# A helical minibinder against a metal-dependent protease from Aeropyrum

The surface that this binder covers, on a metal-dependent protease from Aeropyrum, is built largely from helices and their adjoining loops. It mixes aromatic and aliphatic side chains with charged arginines and glutamates. The binder, a 94-residue miniprotein, lays its second and third helices across it.

Target sequence, which may be one domain of the protease: MLGWCTLAARGAVVDLVAEARRCGGVFAAIVTALRRARVGDRIRFVYEGGQEGEVRLTLERLSELGMVEIVSLGGGEAVVTKRG

Starting binder: QNLSKEEEIEEVIKIIKIIIKFVFKIIKKIKKKLKKSKSSSSSFLKSKSESIILLIALNIAVKEIKKTNFDNEEKKEVLEKFHEIMQKNKKKLQ

Here is the predicted structure of the unmutated complex.
């Protein structure tokens, strides 16, 4: 399970350009980052324009499931609070 | 009368697995047909097929999870399996 990505961002900021490459996609990188976070943590995902659609899809679906609260999304950044 | 929580999770995962395999099969068939036509749609689908599959499969997986009373840890477990299934099928097609 922990072998998908061996190195993840340690702070509240996640570089999705690098992490998606490492994890095999934007979805995997976001889920991995959330797995390491604690409930209540605020995480900032930084991405490039070509990733925005996948970032938005992923975070909106996780929000529907009650796993995150989207604080902001757009302009190459997405900020969420982990809810579960 | 009620399945254990682990059995409930496995049932949802089985449904998601079937759906993912079906989506991959459909996209593969569409790619084959469009390859003959040399249309711009064929080139787009070749380069974007993984994203399109993710869009469809994730929406369906979320719908299946929402039918349950799973807590967030259980939802996380299903989504982790969803990812594993996606990666396995992606490797088989490429």
């Amino acid at each position: 399970m922990l072998g998908w990505c061996t190195l993840a961002a340690r702070g509240a900021v996640v570089d999705l350009v690098a992490e998606a490459r490492r994890c095999g996609g934007v979805f995997a990188a976001i889920v991995t980052a959330l797995r390491r976070a604690r409930v209540g943590d605020r995480i900032r995902f930084v991405y490039e324009g070509g990733q925005e659609g996948e970032v938005r899809l992923t975070l909106e679906r996780l929000s529907e499931l009650g796993m995150v609260e989207i604080v902001s999304l757009g302009g190459g950044e997405a900020v969420v609070t982990k809810r579960g | 009368q009620n399945l254990s929580k682990e059995e409930e999770i496995e049932e949802v995962i089985k449904i998601i697995k079937i759906i993912i395999k079906f989506v991959f099969k459909i996209i593969k068939k569409i790619k084959k047909k469009l390859k003959k036509s040399k249309s711009s749609s064929s080139s787009f689908l070749k380069s974007k097929s993984e994203s399109i599959i993710l869009l469809i499969a994730l929406n369906i997986a979320v719908k299946e999870i929402k039918k349950t009373n799973f807590d967030n840890e259980e939802k996380k477990e299903v989504l982790e399996k969803f990812h594993e299934i996606m990666q396995k099928n992606k490797k088989k097609l490429q």

All structures and effects on binding described here are computed predictions, not measurements.

At the start, the binder's helix 2 rests Leu54, Leu55, Leu58, Val62 and Ile65 on a strip formed by target Phe27, Glu54, Leu57, Arg61 and Leu65. Helix 3 runs from target Gly84 past Met67 toward Phe27, Ala28 and Trp4. Each mutant is compared with the parent, meaning the best design so far.

## 1. Lys75Leu

The modeled complex suggests that Lys75Leu loosens binding to the target. In the parent, this helix 3 lysine forms a hydrogen bond to the backbone of target Leu65. A leucine side chain cannot make that bond, which may be why the mutant has no reliably predicted position on the target. The starting design remains the parent.

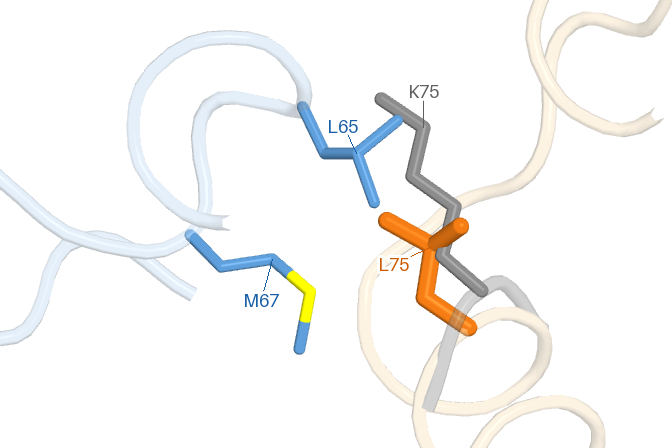
Lys75Leu overlaid on the parent's pose, with the old side chain in gray, the new one in orange, and target Leu65 and Met67 in blue. These views use one predicted model apiece and draw its polar contacts as dashes; the description keeps to bonds found in a majority of the models.

## 2. Asn72Met

With Asn72Met, predicted binding improves greatly. The asparagine, on helix 3, touches only Gly84 at the end of the target chain. Methionine keeps that contact and also reaches target Gly66 and Met67 in a nearby loop. Its longer, flexible, nonpolar side chain probably covers surface that the short amide leaves open. The mutation is carried forward in the new parent.

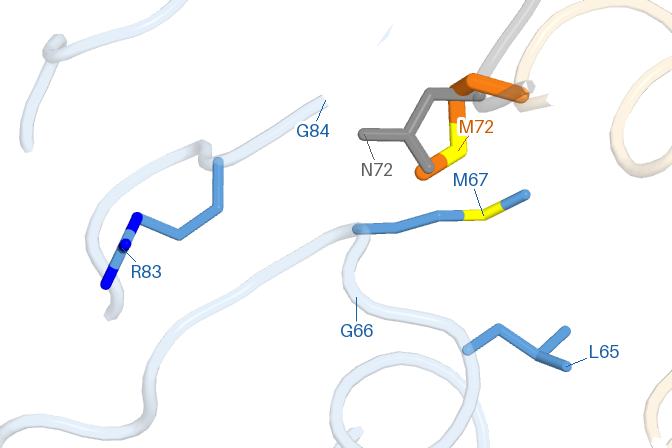
Asn72Met with target Leu65, Gly66, Met67, Arg83 and Gly84.

## 3. Leu58Phe

If Leu58Phe is applied to the binder, binding is expected to go down. The helix 2 leucine sits against target Phe27, Leu57 and Arg61. Phenylalanine keeps Phe27 and Arg61 but exchanges Leu57 for Thr58 and Leu62.

Elsewhere, binder Leu55 meets target Glu54 and binder Lys76 meets target Gly84, while binder Leu54 loses target Phe27. The ring may shift the helix at a cost that the new contacts do not repay. Leu58 stays.

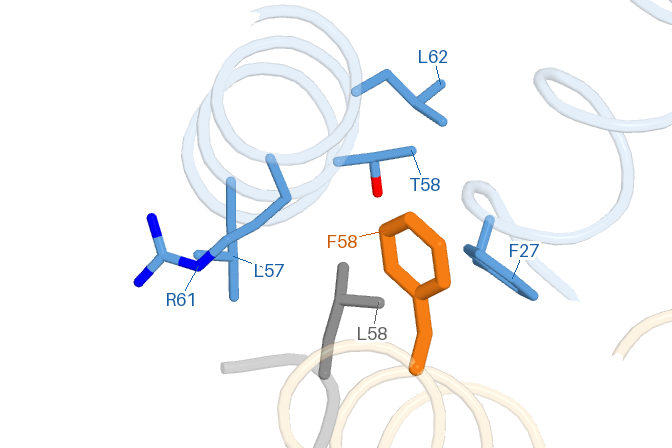
Leu58Phe among target Phe27, Leu57, Thr58, Arg61 and Leu62.

## 4. Lys75Tyr

Lys75Tyr leaves the binder's predicted hold on the target much looser. The parent's lysine bonds to the backbone of target Leu65, whereas the mutant cannot be placed with any certainty. Tyrosine can also donate a hydrogen bond, but it is uncharged, and its rigid ring may be unable to deliver the hydroxyl to the same spot. The parent is unchanged.

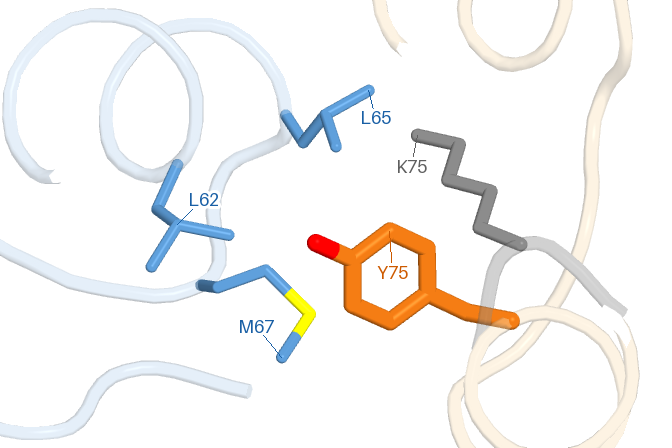
Lys75Tyr with target Leu62, Leu65 and Met67.

## 5. Val62Ala

Modeling suggests that Val62Ala sharply weakens binding. The valine projects from helix 2 onto target Arg61 and Leu65, and with alanine no dependable bound arrangement emerges. Removing valine's methyl branches plausibly takes away nonpolar contact with the leucine and the hydrocarbon stem of the arginine. Val62 is retained.

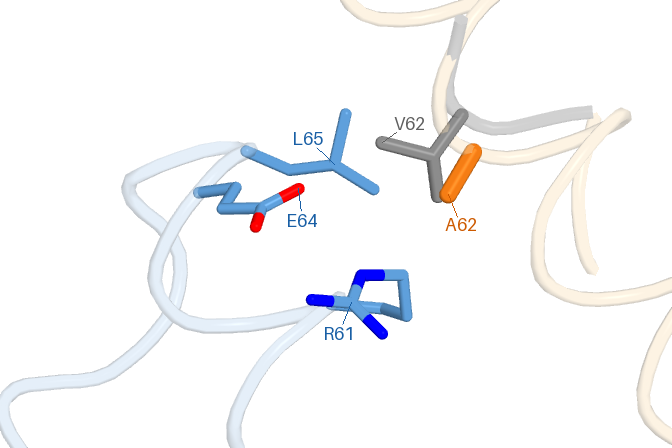
Val62Ala beside target Arg61, Glu64 and Leu65.

## 6. Met72Lys

In the case of Met72Lys, computed binding suffers badly. Methionine lies against target Gly66, Met67 and Gly84, but the lysine mutant's placement is too uncertain to assign contacts. Both side chains are long and flexible, so reach alone seems insufficient, and methionine's nonpolar character is the likelier asset. Met72 stays.

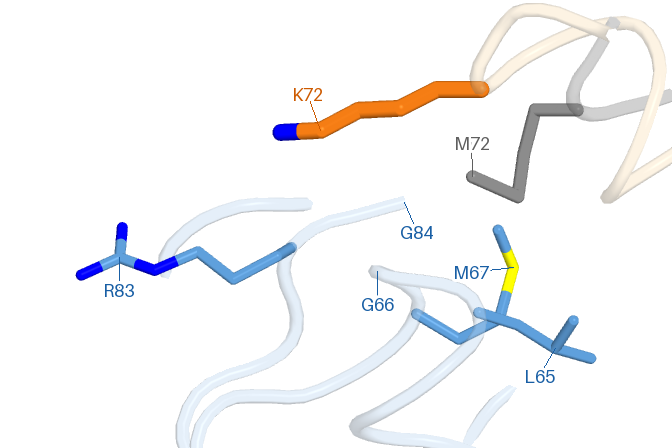
Met72Lys with target Leu65, Gly66, Met67, Arg83 and Gly84.

## 7. Asn59Asp

If Asn59Asp is introduced, binding is predicted to stay about level. The hydrogen bond from this helix 2 position to target Arg61 becomes a salt bridge, and binder Leu55 gains contact with target Glu54. A carboxylate is costlier to strip of water than an amide, which may cancel the added attraction. The parent keeps Asn59.

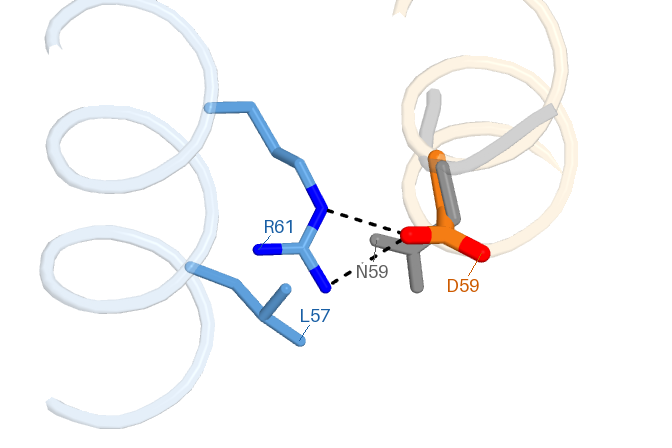
Asn59Asp beside target Leu57 and Arg61.

## 8. Lys75Ile

Lys75Ile leaves the modeled grip on the target far weaker. Isoleucine has no side-chain donor for the backbone of target Leu65, and the mutant lacks a well-defined binding mode. Its β-branching is also less favorable in a helix. Since leucine and tyrosine lose ground too, the simpler inference is that the site prefers lysine's charged amine on a flexible stem. Lys75 is kept.

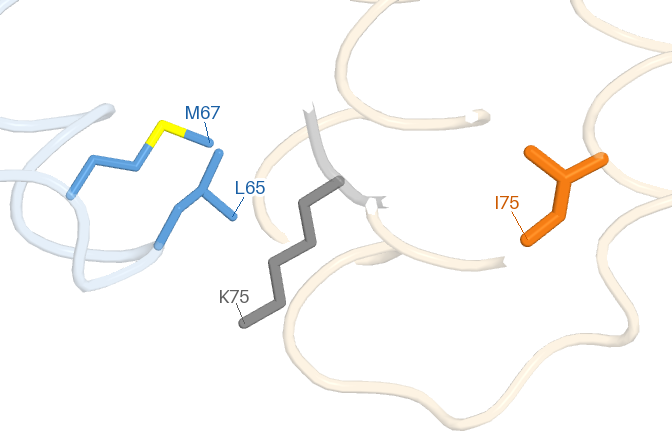
Lys75Ile superimposed on the parent's pose, with target Leu65 and Met67.

## 9. His83Val

The modeled complex indicates that His83Val greatly loosens binding. In the parent, this helix 3 histidine contacts target Trp4, Phe27 and Ala28. Valine retains Phe27 and Ala28 but trades Trp4 for Val31.

Helix 2 adjusts as well: binder Leu58 exchanges target Arg61 for Thr58, while binder Leu55 and Lys66 pick up target Glu54 and Leu65, respectively. A flat ring may suit the aromatic neighbors better than valine does, although the contacts alone do not explain so large a loss. His83 remains.

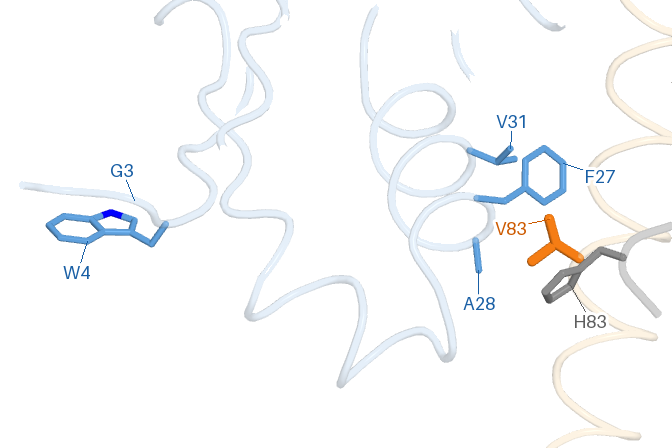
His83Val with target Gly3, Trp4, Phe27, Ala28 and Val31.

## 10. Val62Glu

With Val62Glu, predicted binding suffers severely. Glutamate could in principle pair with target Arg61, but no trustworthy complex is obtained. Valine also covers target Leu65, and a carboxylate there would probably face that nonpolar side chain, with the like charge of target Glu64 close by. The mutation is dropped.

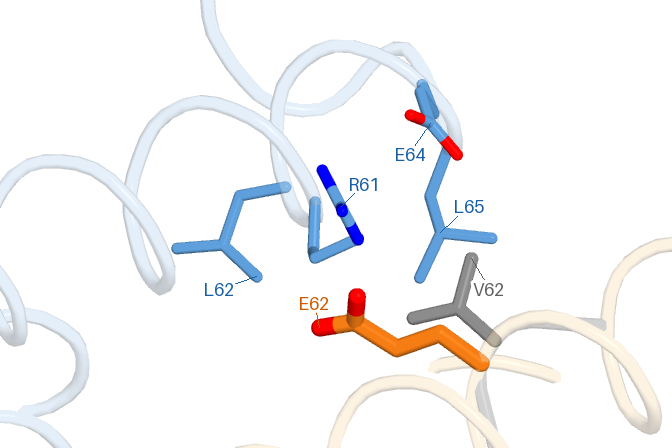
Val62Glu overlaid on the parent's pose, with target Arg61, Leu62, Glu64 and Leu65.

## 11. Lys92Ile

If the binder carries Lys92Ile, binding is expected to remain much the same. Neither side chain, far along helix 3, makes a lasting contact with the target. Elsewhere, binder Lys75 and Glu80 gain packing against target Leu65 and Met1, respectively, and binder Lys90 loses a hydrogen bond to the backbone of target Gly24. These shifts appear minor or offsetting, and the parent stands.

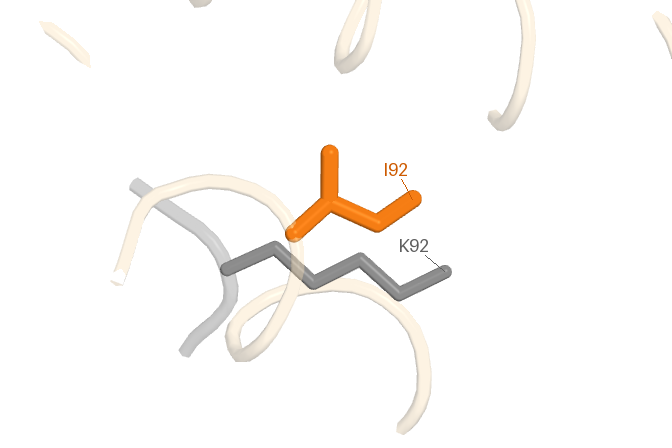
Lys92Ile, with no target residue near enough to be drawn.

## 12. Leu58Met

Leu58Met leaves the computed hold on the target much looser. Leucine fits among target Phe27, Leu57 and Arg61, whereas the methionine mutant's docking is unresolved. Methionine and phenylalanine are both hydrophobic and both fall short, which suggests that leucine's compact, branched shape matters here. Leu58 is retained.

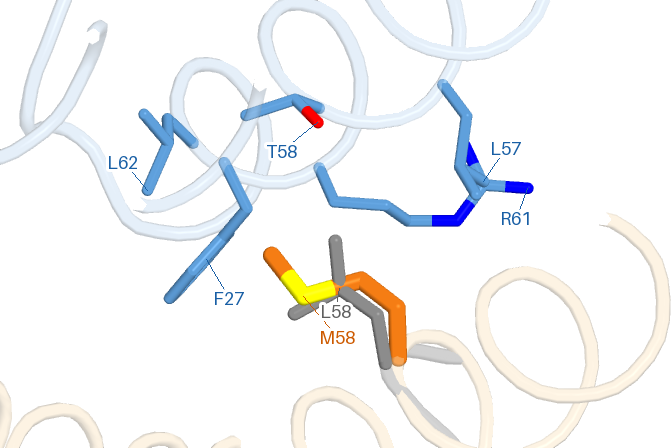
Leu58Met among target Phe27, Leu57, Thr58, Arg61 and Leu62.

## 13. Leu79Glu

Modeling suggests that Leu79Glu weakens binding by a wide margin. The helix 3 leucine nestles against target Leu65 and Met67, and with glutamate the binder has no reliable seat on the target. The likely cause is the cost of burying a charge against nonpolar side chains. The parent keeps Leu79.

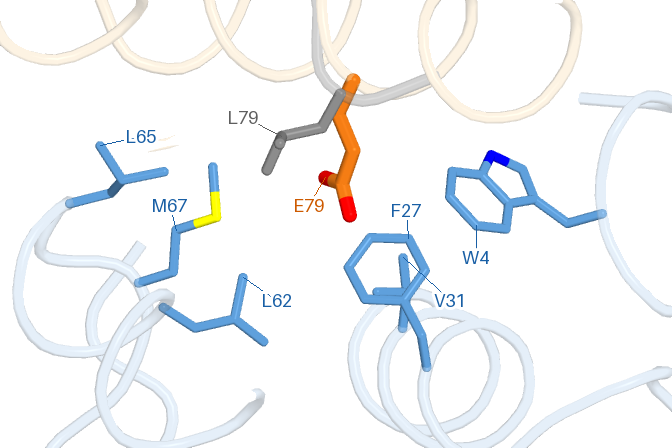
Leu79Glu superimposed on the parent's pose, with target Trp4, Phe27, Val31, Leu62, Leu65 and Met67.

## 14. Val62Met

As for Val62Met, predicted binding suffers heavily. Valine's contacts with target Arg61 and Leu65 give way to a complex too uncertain to interpret. Smaller, charged and now longer nonpolar replacements all fare poorly, so the site appears to select for size and shape as well as hydrophobicity. Val62 stays.

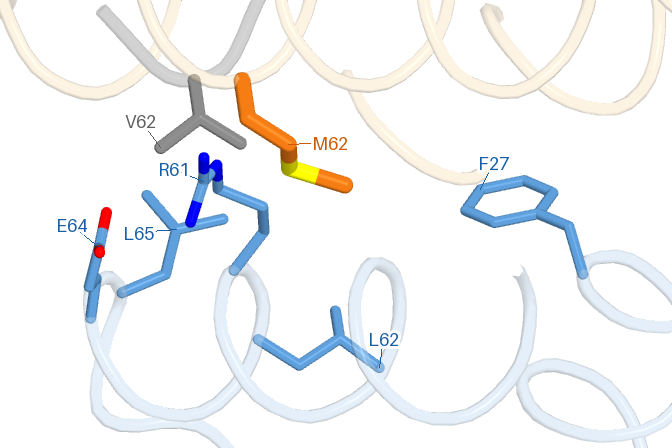
Val62Met with target Phe27, Arg61, Leu62, Glu64 and Leu65.

## 15. Lys76Phe

If Lys76Phe is applied, binding is predicted to rise greatly. In the parent, this helix 3 lysine lies close to the like charge of target Lys82. Phenylalanine instead settles among target Val31, Leu34, Arg35, Met67 and Lys82. It probably both relieves repulsion and fills a nonpolar patch edged by the stems of the basic residues, though this mutant cannot separate the two effects.

Nearby, binder Glu73 forms a salt bridge with target Arg35, and binder Met72 leaves target Gly66 for Lys82 and Arg83. Binder Leu54 and Leu79 lose contact with target Phe27 and Leu65, respectively. The mutant, carrying both Met72 and Phe76, becomes the parent.

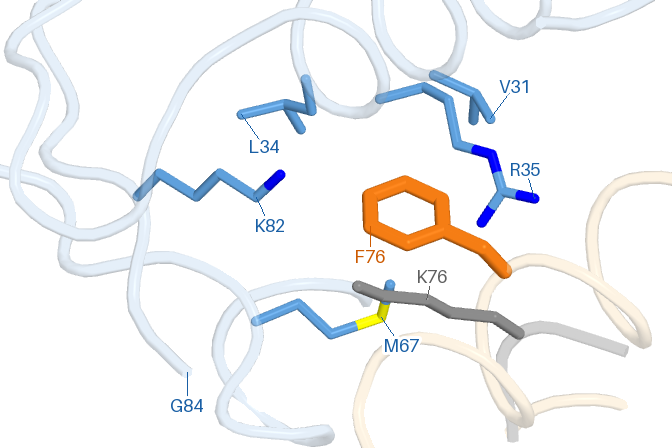
Lys76Phe with target Val31, Leu34, Arg35, Met67, Lys82 and Gly84.

## 16. Ser51Lys

Ser51Lys leaves the predicted hold about as it was. The helix 2 serine has no persistent partner on the target, and lysine only grazes target Gly50. Binder Met72 also loses its contact with target Lys82. Position 51 seems too peripheral for this exchange to matter, and the serine is kept.

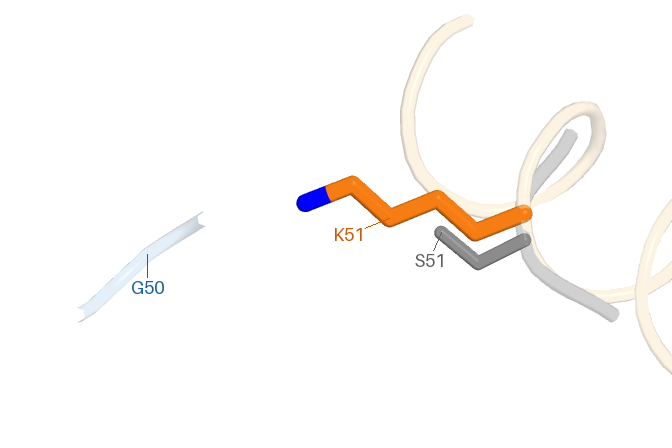
Ser51Lys near target Gly50.

## 17. Leu58Phe

The modeled complex suggests that Leu58Phe, now made in the parent carrying Phe76, loosens binding. This time the ring keeps leucine's partners, target Phe27, Leu57 and Arg61, and adds Thr58, while binder Glu80 gains target Trp4. The contacts do not account for the loss, but the same outcome in two parents points to a poorer fit of the bulkier side chain. Leu58 stays.

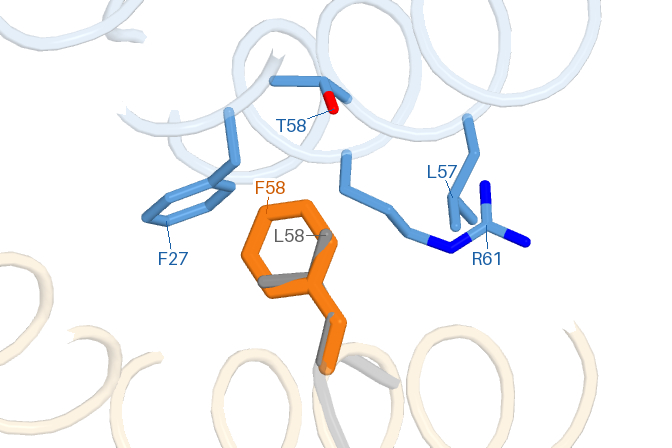
Leu58Phe with target Phe27, Leu57, Thr58 and Arg61.

## The resulting design

The best design combines Asn72Met and Lys76Phe. It is predicted to bind far better than the starting binder, and its interface is modeled with confidence.

Final binder: QNLSKEEEIEEVIKIIKIIIKFVFKIIKKIKKKLKKSKSSSSSFLKSKSESIILLIALNIAVKEIKKTNFDMEEKFEVLEKFHEIMQKNKKKLQ

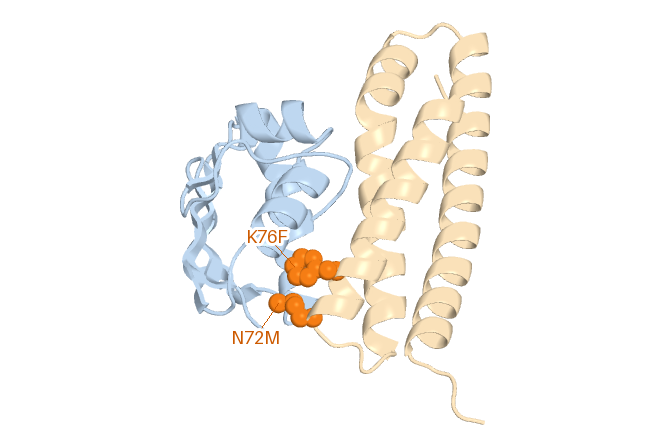
The whole final complex, with the target in pale blue, the binder in pale orange, and the changed side chains, Met72 and Phe76, as orange spheres.

## What this target wants from a binder

On helix 3, the predictions favor sizable nonpolar side chains at positions 72 and 76: a methionine between target Met67 and the end of the target chain, and a phenylalanine over target Val31, Leu34 and Met67. Lysine is disfavored at both, yet preferred at position 75, where it bonds to the backbone of target Leu65. Binder Leu79 supplies nonpolar contact with target Phe27 and Met67, and histidine is preferred to valine at position 83, beside target Phe27 and Ala28. Binder Glu73 and Glu80 pair with target Arg35, though no mutant tests their contribution.

On helix 2, the predictions favor branched aliphatic side chains of a particular size: Leu58 against target Phe27, Leu57 and Arg61, and Val62 against target Arg61 and Leu65. The mutations tried at positions 51, 59 and 92 make little difference. The changes to avoid, on this computed evidence, are placing a charge at position 62, 72 or 79, replacing Lys75 with an aliphatic or aromatic residue, and reshaping Leu58 or Val62, even with another hydrophobic side chain.